Biochemist: The target is phenylalanine-4-hydroxylase from Bacteroidota, or possibly one domain of it.

Its sequence is: MNTLLETASAQPLLRQEYARYTAADQQVWQLLFDRQMELLPGRAADTFLEGVRQVGFTRDAIPDFREVNPRLLELTGWELVVVPGIVDDAIFFGLLAERKFPATTWLRTLAQLDYLEEPDMFHDVFGHVPLLTNPGFAAFLQDLGAAAMQHSQQPGALEMFTRLYWFTAEFGLIQQPEGLRIYGAGLLSSHGEVKFSLGEQPTRLPFSLQGVLDTPFEKDKFQDLYFVLDSMQQLPESLTTLSGMIEVK

The starting minibinder, 64 residues long, is: MEELKRRLRELIRELKEGGTPFPYSYKKFAKLFAEVYLAKNEEAAELFRELYEAMYERFPDERF

The predicted pose of the binder on its target:
């Protein structure tokens, strides 16, 4: 077991310095949480809303990883690990393979409420953690990381797994009996893109692995195109197909 | 590896002595984090943690 957060002394490289969050930081979390939770009923996948309850996120406090991690470990064997920001794909997928989700601990300021250049802890934690309480989705993410690492030396393979991750875990939509719903963390944590993704402007296509592999993505603007699952079982099926495609080539 | 450890020690010394500060944007810190992660070396990890604590002590409002 060899991760950024495990050394011979079992000490992490970074920690959430919880006591350093100010009253202003707590106010920003409260504003962000309230804004999203007003929009998300009827828009977010049921599994996300269940996950918020299961992990215990509330408006009252920024999540403390020392409280979140025991709950996640009991539910699905996952834990948050602190990283300083966006990490290289190989590091990212290596962490997923070990059931470790890389999260920043800094929270945007009040001035950044409507604009943020890079993901903060609201995206990483509020957006991603609730689905990690679901065993099927959590297993998909671990298997995605493992497959990406297994094929990492094949030219172009990491890009393919990154596209699959992007159009599912970050920007995925799913059809539920009550209507179209959001499960992608980038959408769930974005006030504007929650509404935009379900509106009239973007293209929405049935999920297909080939469609995902053929579609470029942008990290700093709303997506022009989203993929829609009929069922969460399409996710592990797509991963099996992708691994098979890489092995034939 | 010895070069990475020397760089970490130099950055720690710079922070503690109040010299011209390393620009501690999280992008530069994240690159150093990646180097330490890939090194898989306990002494480099301990130096990185020491650097992290020194950065927070001197720049408590910076984010990483």
């Amino acid at each position: 077991m060899n991760t950024l957060l495990e050394t011979a002394s079992a000490q992490p490289l970074l920690r959430q310095e919880y006591a350093r969050y100010t009253a202003a930081d707590q106010q920003v979390w409260q504003l962000l949480f309230d804004r999203q939770m007003e929009l998300l009923p009827g828009r977010a996948a049921d599994t996300f809303l269940e996950g918020v309850r299961q992990v215990g996120f509330t408006r009252d406090a920024i999540p403390d990883f020392r409280e979140v991690n025991p709950r996640l470990l009991e539910l699905t064997g996952w834990e948050l690990v602190v990283v300083p920001g966006i990490v290289d794909d190989a590091i990212f997928f290596g962490l997923l393979a070990e059931r470790k989700f890389p999260a920043t601990t800094w929270l945007r300021t009040l001035a950044q409420l409507d604009y943020l250049e890079e993901p903060d802890m609201f995206h990483d934690v509020f957006g991603h953690v609730p689905l990690l309480t679901n065993p099927g989705f959590a297993a998909f993410l671990q298997d995605l990381g493992a497959a990406a690492m297994q094929h990492s030396q094949q030219p172009g393979a990491l890009e393919m797994f990154t596209r699959l991750y992007w159009f599912t875990a970050e920007f995925g939509l799913i059809q539920q009996p009550e209507g179209l719903r959001i499960y992608g963390a980038g959408l769930l944590s974005s006030h504007g893109e929650v509404k935009f993704s379900l509106g009239e402007q973007p293209t929405r296509l049935p999920f297909s692995l080939q469609g995902v592999l053929d579609t470029p993505f942008e990290k700093d603007k709303f997506q022009d195109l989203y993929f829609v699952l009929d069922s969460m079982q399409q996710l592990p099926e797509s991963l099996t197909t992708l691994s098979g495609m890489i092995e034939v080539k | 590896m010895e070069e990475l450890k020397r760089r970490l020690r130099e950055l720690i010394r710079e922070l503690k002595e109040g010299g011209t500060p390393f620009p501690y944007s999280y992008k530069k810190f994240a690159k150093l984090f990646a180097e330490v992660y890939l090194a898989k070396n306990e002494e480099a990890a301990e130096l990185f943690r020491e650097l992290y604590e020194a950065m927070y002590e001197r720049f408590p409002d910076e984010r990483f």

Where does it sit?

Structural biologist: On a surface made mostly of loops and helices, where the target's nonpolar Leu13, Leu14, Val83, Pro84 and Ile91 are flanked by charged Glu17 and Arg20. All structures and binding effects here are computational predictions, not measurements.

Biochemist: Is this binder improved by Phe33Met?

Structural biologist: It appears not; predicted binding worsens. From the binder's second helix, either side chain touches target Leu13, Leu14, Val83 and Pro84. A rigid ring may suit that nonpolar patch better than flexible methionine, and Phe33 stays.

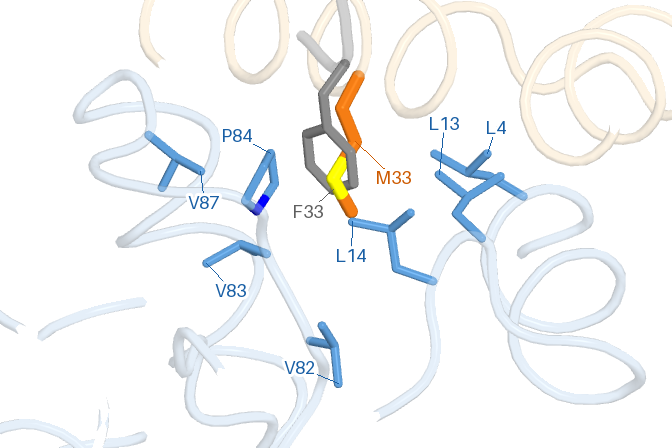
Phe33Met near target Leu13, Leu14, Val83 and Pro84, with the old side chain gray, the new one orange and target residues blue. Throughout, dashed lines are the polar contacts of just the one model drawn; the description keeps to bonds found in a majority of the models.

Biochemist: True or false: Lys27Ile + Phe29Tyr strengthens binding.

Structural biologist: False; predicted binding is essentially unchanged, so neither is kept. In the second helix, position 27 makes no lasting target contact either way, while 29 keeps target Pro84 but loses Leu14. Binder Tyr26 gains a hydrogen bond to the target's Pro84 backbone and Phe33 reaches target Val87, perhaps compensating.

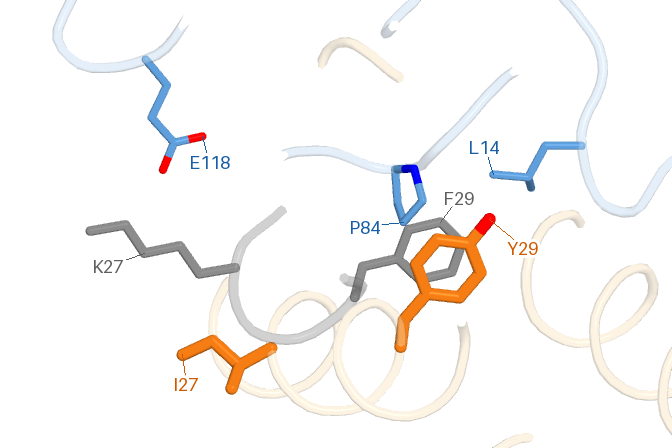
Lys27Ile + Phe29Tyr with target Leu14, Pro84 and Glu118.

Biochemist: If the starting design acquires Phe29Gln + Phe33Gln, which way does binding move?

Structural biologist: Sharply downward, by prediction. Both rings lie against target Leu14 and Pro84; with polar glutamines, the binder cannot be placed reliably. Losing nonpolar surface is the likely cause, though the two mutations cannot be separated.

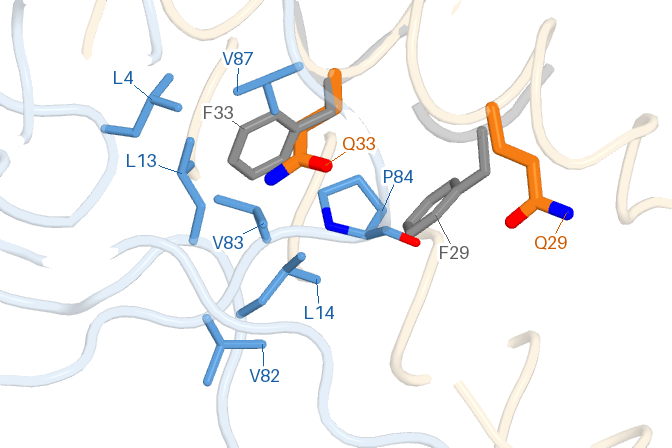
Phe29Gln + Phe33Gln laid onto the earlier design's pose, near target Leu13, Leu14 and Pro84.

Biochemist: Does Phe29Tyr alone improve the binder?

Structural biologist: It appears not; computed binding stays about level. Tyrosine touches target Leu14 and Pro84 as phenylalanine does, so the hydroxyl seems tolerated without adding anything. The starting design stands.

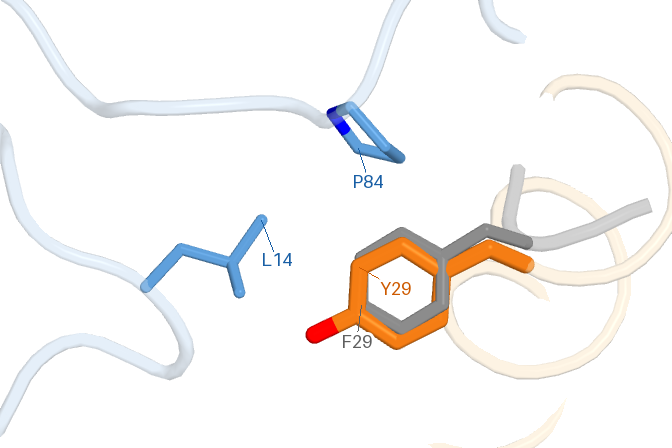
Phe29Tyr beside target Leu14 and Pro84.

Biochemist: True or false: Tyr56His strengthens binding.

Structural biologist: True, predicted binding improves, making this the best design so far. In the third helix, the smaller ring keeps target Arg20 and releases Glu17, which binder Tyr52 now touches. Binder Tyr26 gains a hydrogen bond to the target's Pro84 backbone, so the benefit may come from the interface resettling.

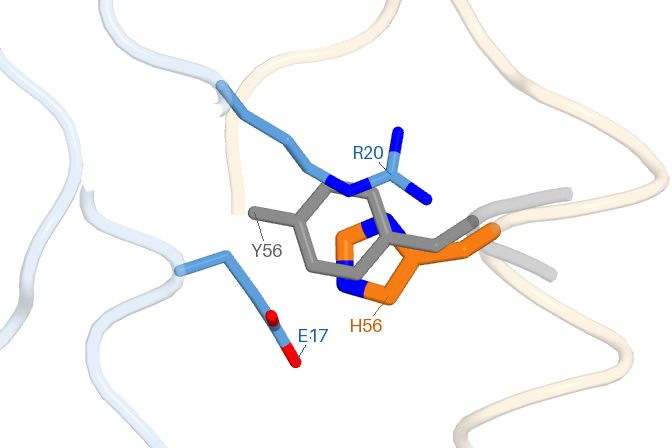
Tyr56His beside target Glu17 and Arg20.

Biochemist: Suppose that design acquires Arg63Ser + Phe64Tyr. Where does binding go?

Structural biologist: Far downward, in the prediction. In the binder's tail, Arg63 forms a salt bridge with target Asp25, whereas serine only grazes target Trp106. Position 64 moves from brushing target Thr105 to resting on Trp106, and binder Tyr26 and Ala30 lose target Pro84. The missing charge pair plausibly contributes.

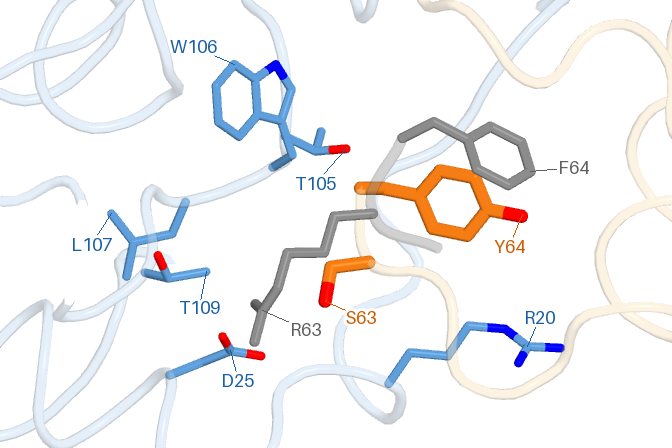
Arg63Ser + Phe64Tyr near target Asp25, Thr105 and Trp106.

Biochemist: Is the binder improved by Phe48Pro + Tyr52Phe?

Structural biologist: It appears not; modelled binding is much weaker. Position 48 nearly loses target Leu13 and Leu14, while 52 keeps Leu14 but loses hydrogen bonds to target Glu17 and the Arg15 backbone. The binder also shifts position. Proline may distort the third helix, though this variant doesn't isolate it.

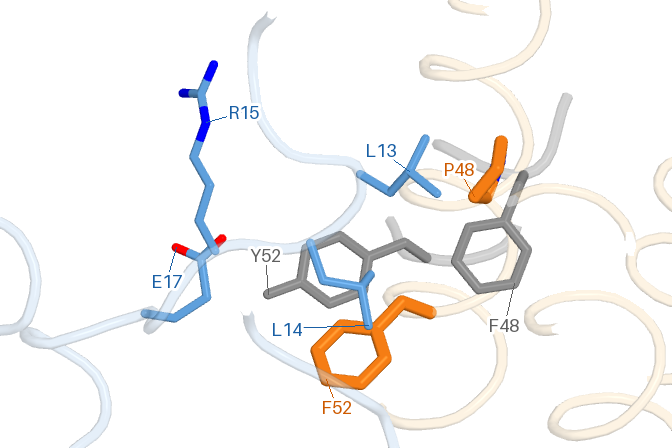
Phe48Pro + Tyr52Phe with target Leu13, Leu14, Arg15 and Glu17.

Biochemist: True or false: Ala30Leu + Phe33Arg strengthens binding.

Structural biologist: False; predicted binding falls steeply, and no dependable arrangement emerges. Binder Ala30 sits against target Pro84, where leucine may be too bulky, and arginine would bring a charge into the nonpolar patch that Phe33 covers. Either could be responsible.

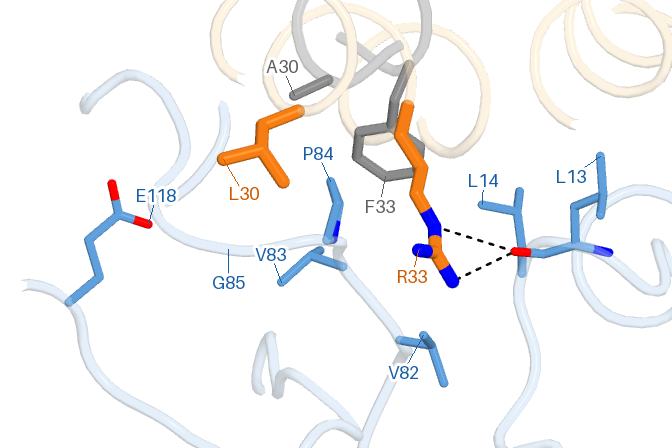
Ala30Leu + Phe33Arg near target Leu13, Leu14, Val83 and Pro84.

Biochemist: Which direction would binding take with Ala34Arg + Arg49Leu?

Structural biologist: A large drop is expected. Binder Ala34 skims target Ile91; arginine packs there and pairs with target Asp88. But in the third helix, Arg49 donates hydrogen bonds to the target backbone at Gln11 and Pro12, while leucine merely brushes Leu13. That loss may outweigh the new salt bridge.

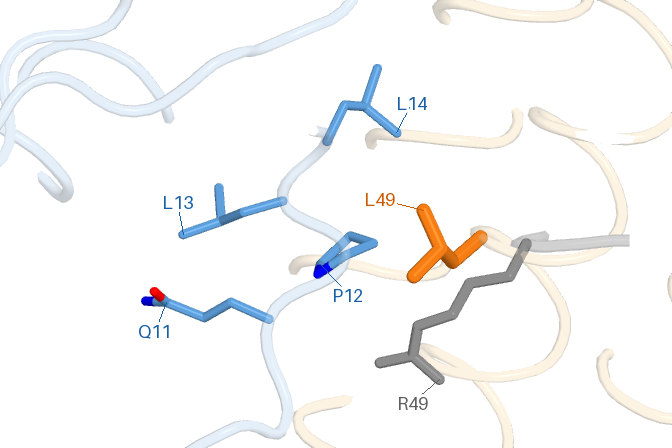
Arg49Leu beside target Gln11, Pro12, Leu13 and Leu14.

Biochemist: Is the binder improved by Tyr52Asn?

Structural biologist: It appears so; predicted binding strengthens, and Asn52 joins His56 in the best design so far. Asparagine keeps target Leu14 but gives up tyrosine's packing and hydrogen bonds at Arg15 and Glu17. Binder Glu53 also loses its salt bridge to target Arg15. The contacts don't explain this gain.

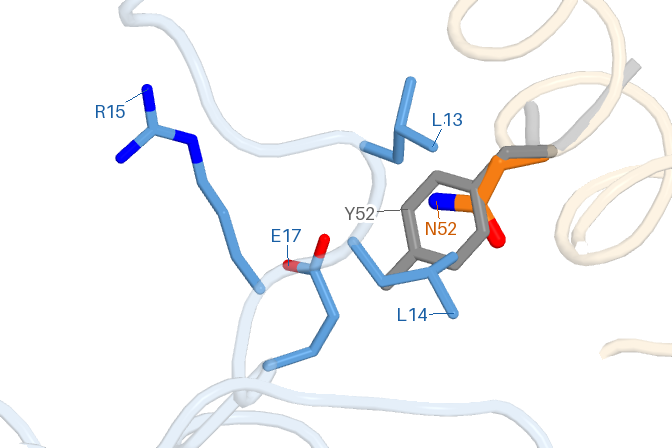
Tyr52Asn near target Leu14, Arg15 and Glu17.

Biochemist: True or false: Phe33Ile strengthens binding.

Structural biologist: False; computed binding gets far weaker. Isoleucine retains target Pro84 but loses Leu13, Leu14 and Val83. Being nonpolar seems insufficient here when the side chain is short and branched.

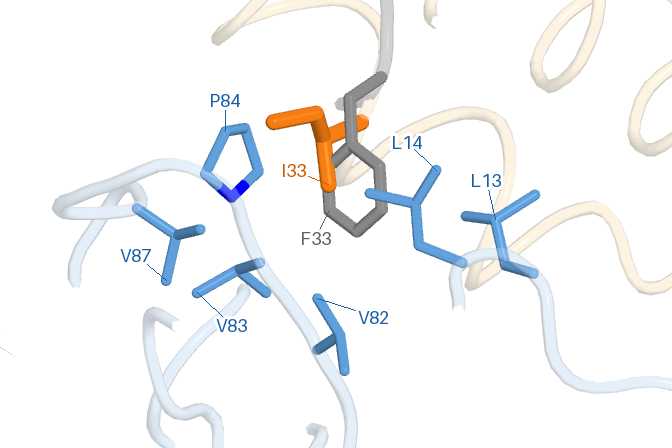
Phe33Ile with target Leu13, Leu14, Val83 and Pro84.

Biochemist: If the best design so far acquires Phe33Val + Tyr37Phe, which way does binding move?

Structural biologist: Steeply downward, the prediction says. Valine likewise reaches only target Pro84, while either ring at 37, in the second helix, touches target Ile91 and Leu95. That points toward valine, without clearing the lost hydroxyl.

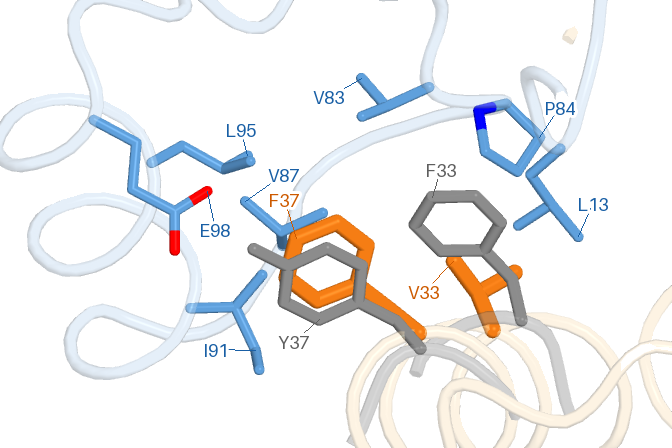
Phe33Val + Tyr37Phe near target Pro84, Ile91 and Leu95.

Biochemist: Does Phe33Trp + His56Trp improve the binder?

Structural biologist: It appears so; modelled binding improves, and both are carried forward. Trp33 keeps phenylalanine's partners and adds target Val87 and Ile91. Trp56 loses histidine's hydrogen bond to target Arg20 but still lies against it and reaches Glu17. Broader packing is a plausible reason, though neither mutation can be credited alone.

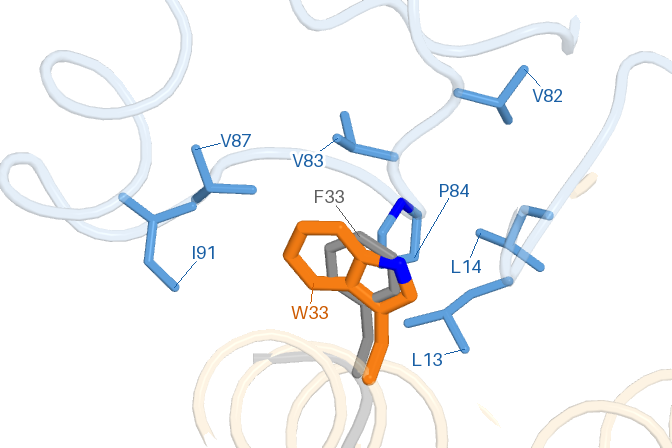
Phe33Trp among target Leu13, Leu14, Pro84, Val87 and Ile91.

Biochemist: True or false: Trp33Ile + Val36Phe strengthens binding.

Structural biologist: False; predicted binding is far weaker, with no trustworthy placement. Removing the broad ring fits the earlier isoleucine result. Binder Val36, a helical turn away, touches target Leu13, where phenylalanine might also crowd.

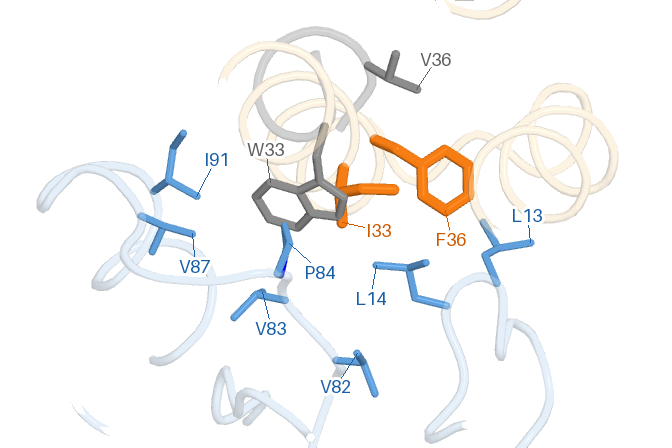
Trp33Ile + Val36Phe near target Leu13, Pro84 and Ile91.

Biochemist: Where would binding move with Leu38Ala + Trp56Arg?

Structural biologist: Downward, by prediction. Alanine loses the second helix's Leu38 contact with target Ile91. Arg56 scarcely reaches target Glu17 and Arg20, where tryptophan packs, and Arg20 may repel it. Neither mutation is kept.

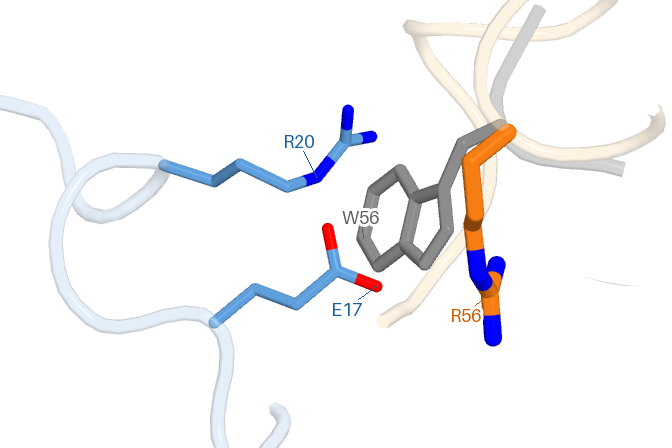
Trp56Arg beside target Glu17 and Arg20.

Biochemist: Which design ranks best overall?

Structural biologist: The one carrying Phe33Trp + Tyr52Asn + Tyr56Trp, which is predicted to bind far better than the start.

Its sequence is: MEELKRRLRELIRELKEGGTPFPYSYKKFAKLWAEVYLAKNEEAAELFRELNEAMWERFPDERF

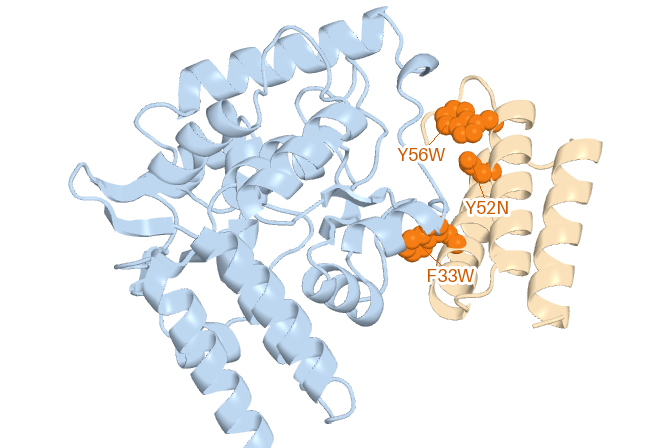
The final complex, with the target pale blue, the binder pale orange and side chains that differ from the start as orange spheres.

Biochemist: So what does this target want from a binder?

Structural biologist: The predictions favor a large aromatic at binder position 33, spanning the target's nonpolar patch from Leu13 and Leu14 to Pro84 and Ile91. Around it, binder Tyr26, Ala30, Val36, Tyr37, Leu38 and Phe48 supply packing, with phenylalanine or tyrosine at 29. They favor asparagine over tyrosine at 52, and at 56 histidine over tyrosine, or tryptophan when paired with Trp33. Binder Arg49 and Arg63 appear worth keeping for the target's backbone and Asp25, respectively.

They disfavor methionine and especially short, branched side chains at 33. On the less certain evidence of paired mutations, avoid polar or charged replacements for the rings on the nonpolar patch, proline at 48, and arginine at 56.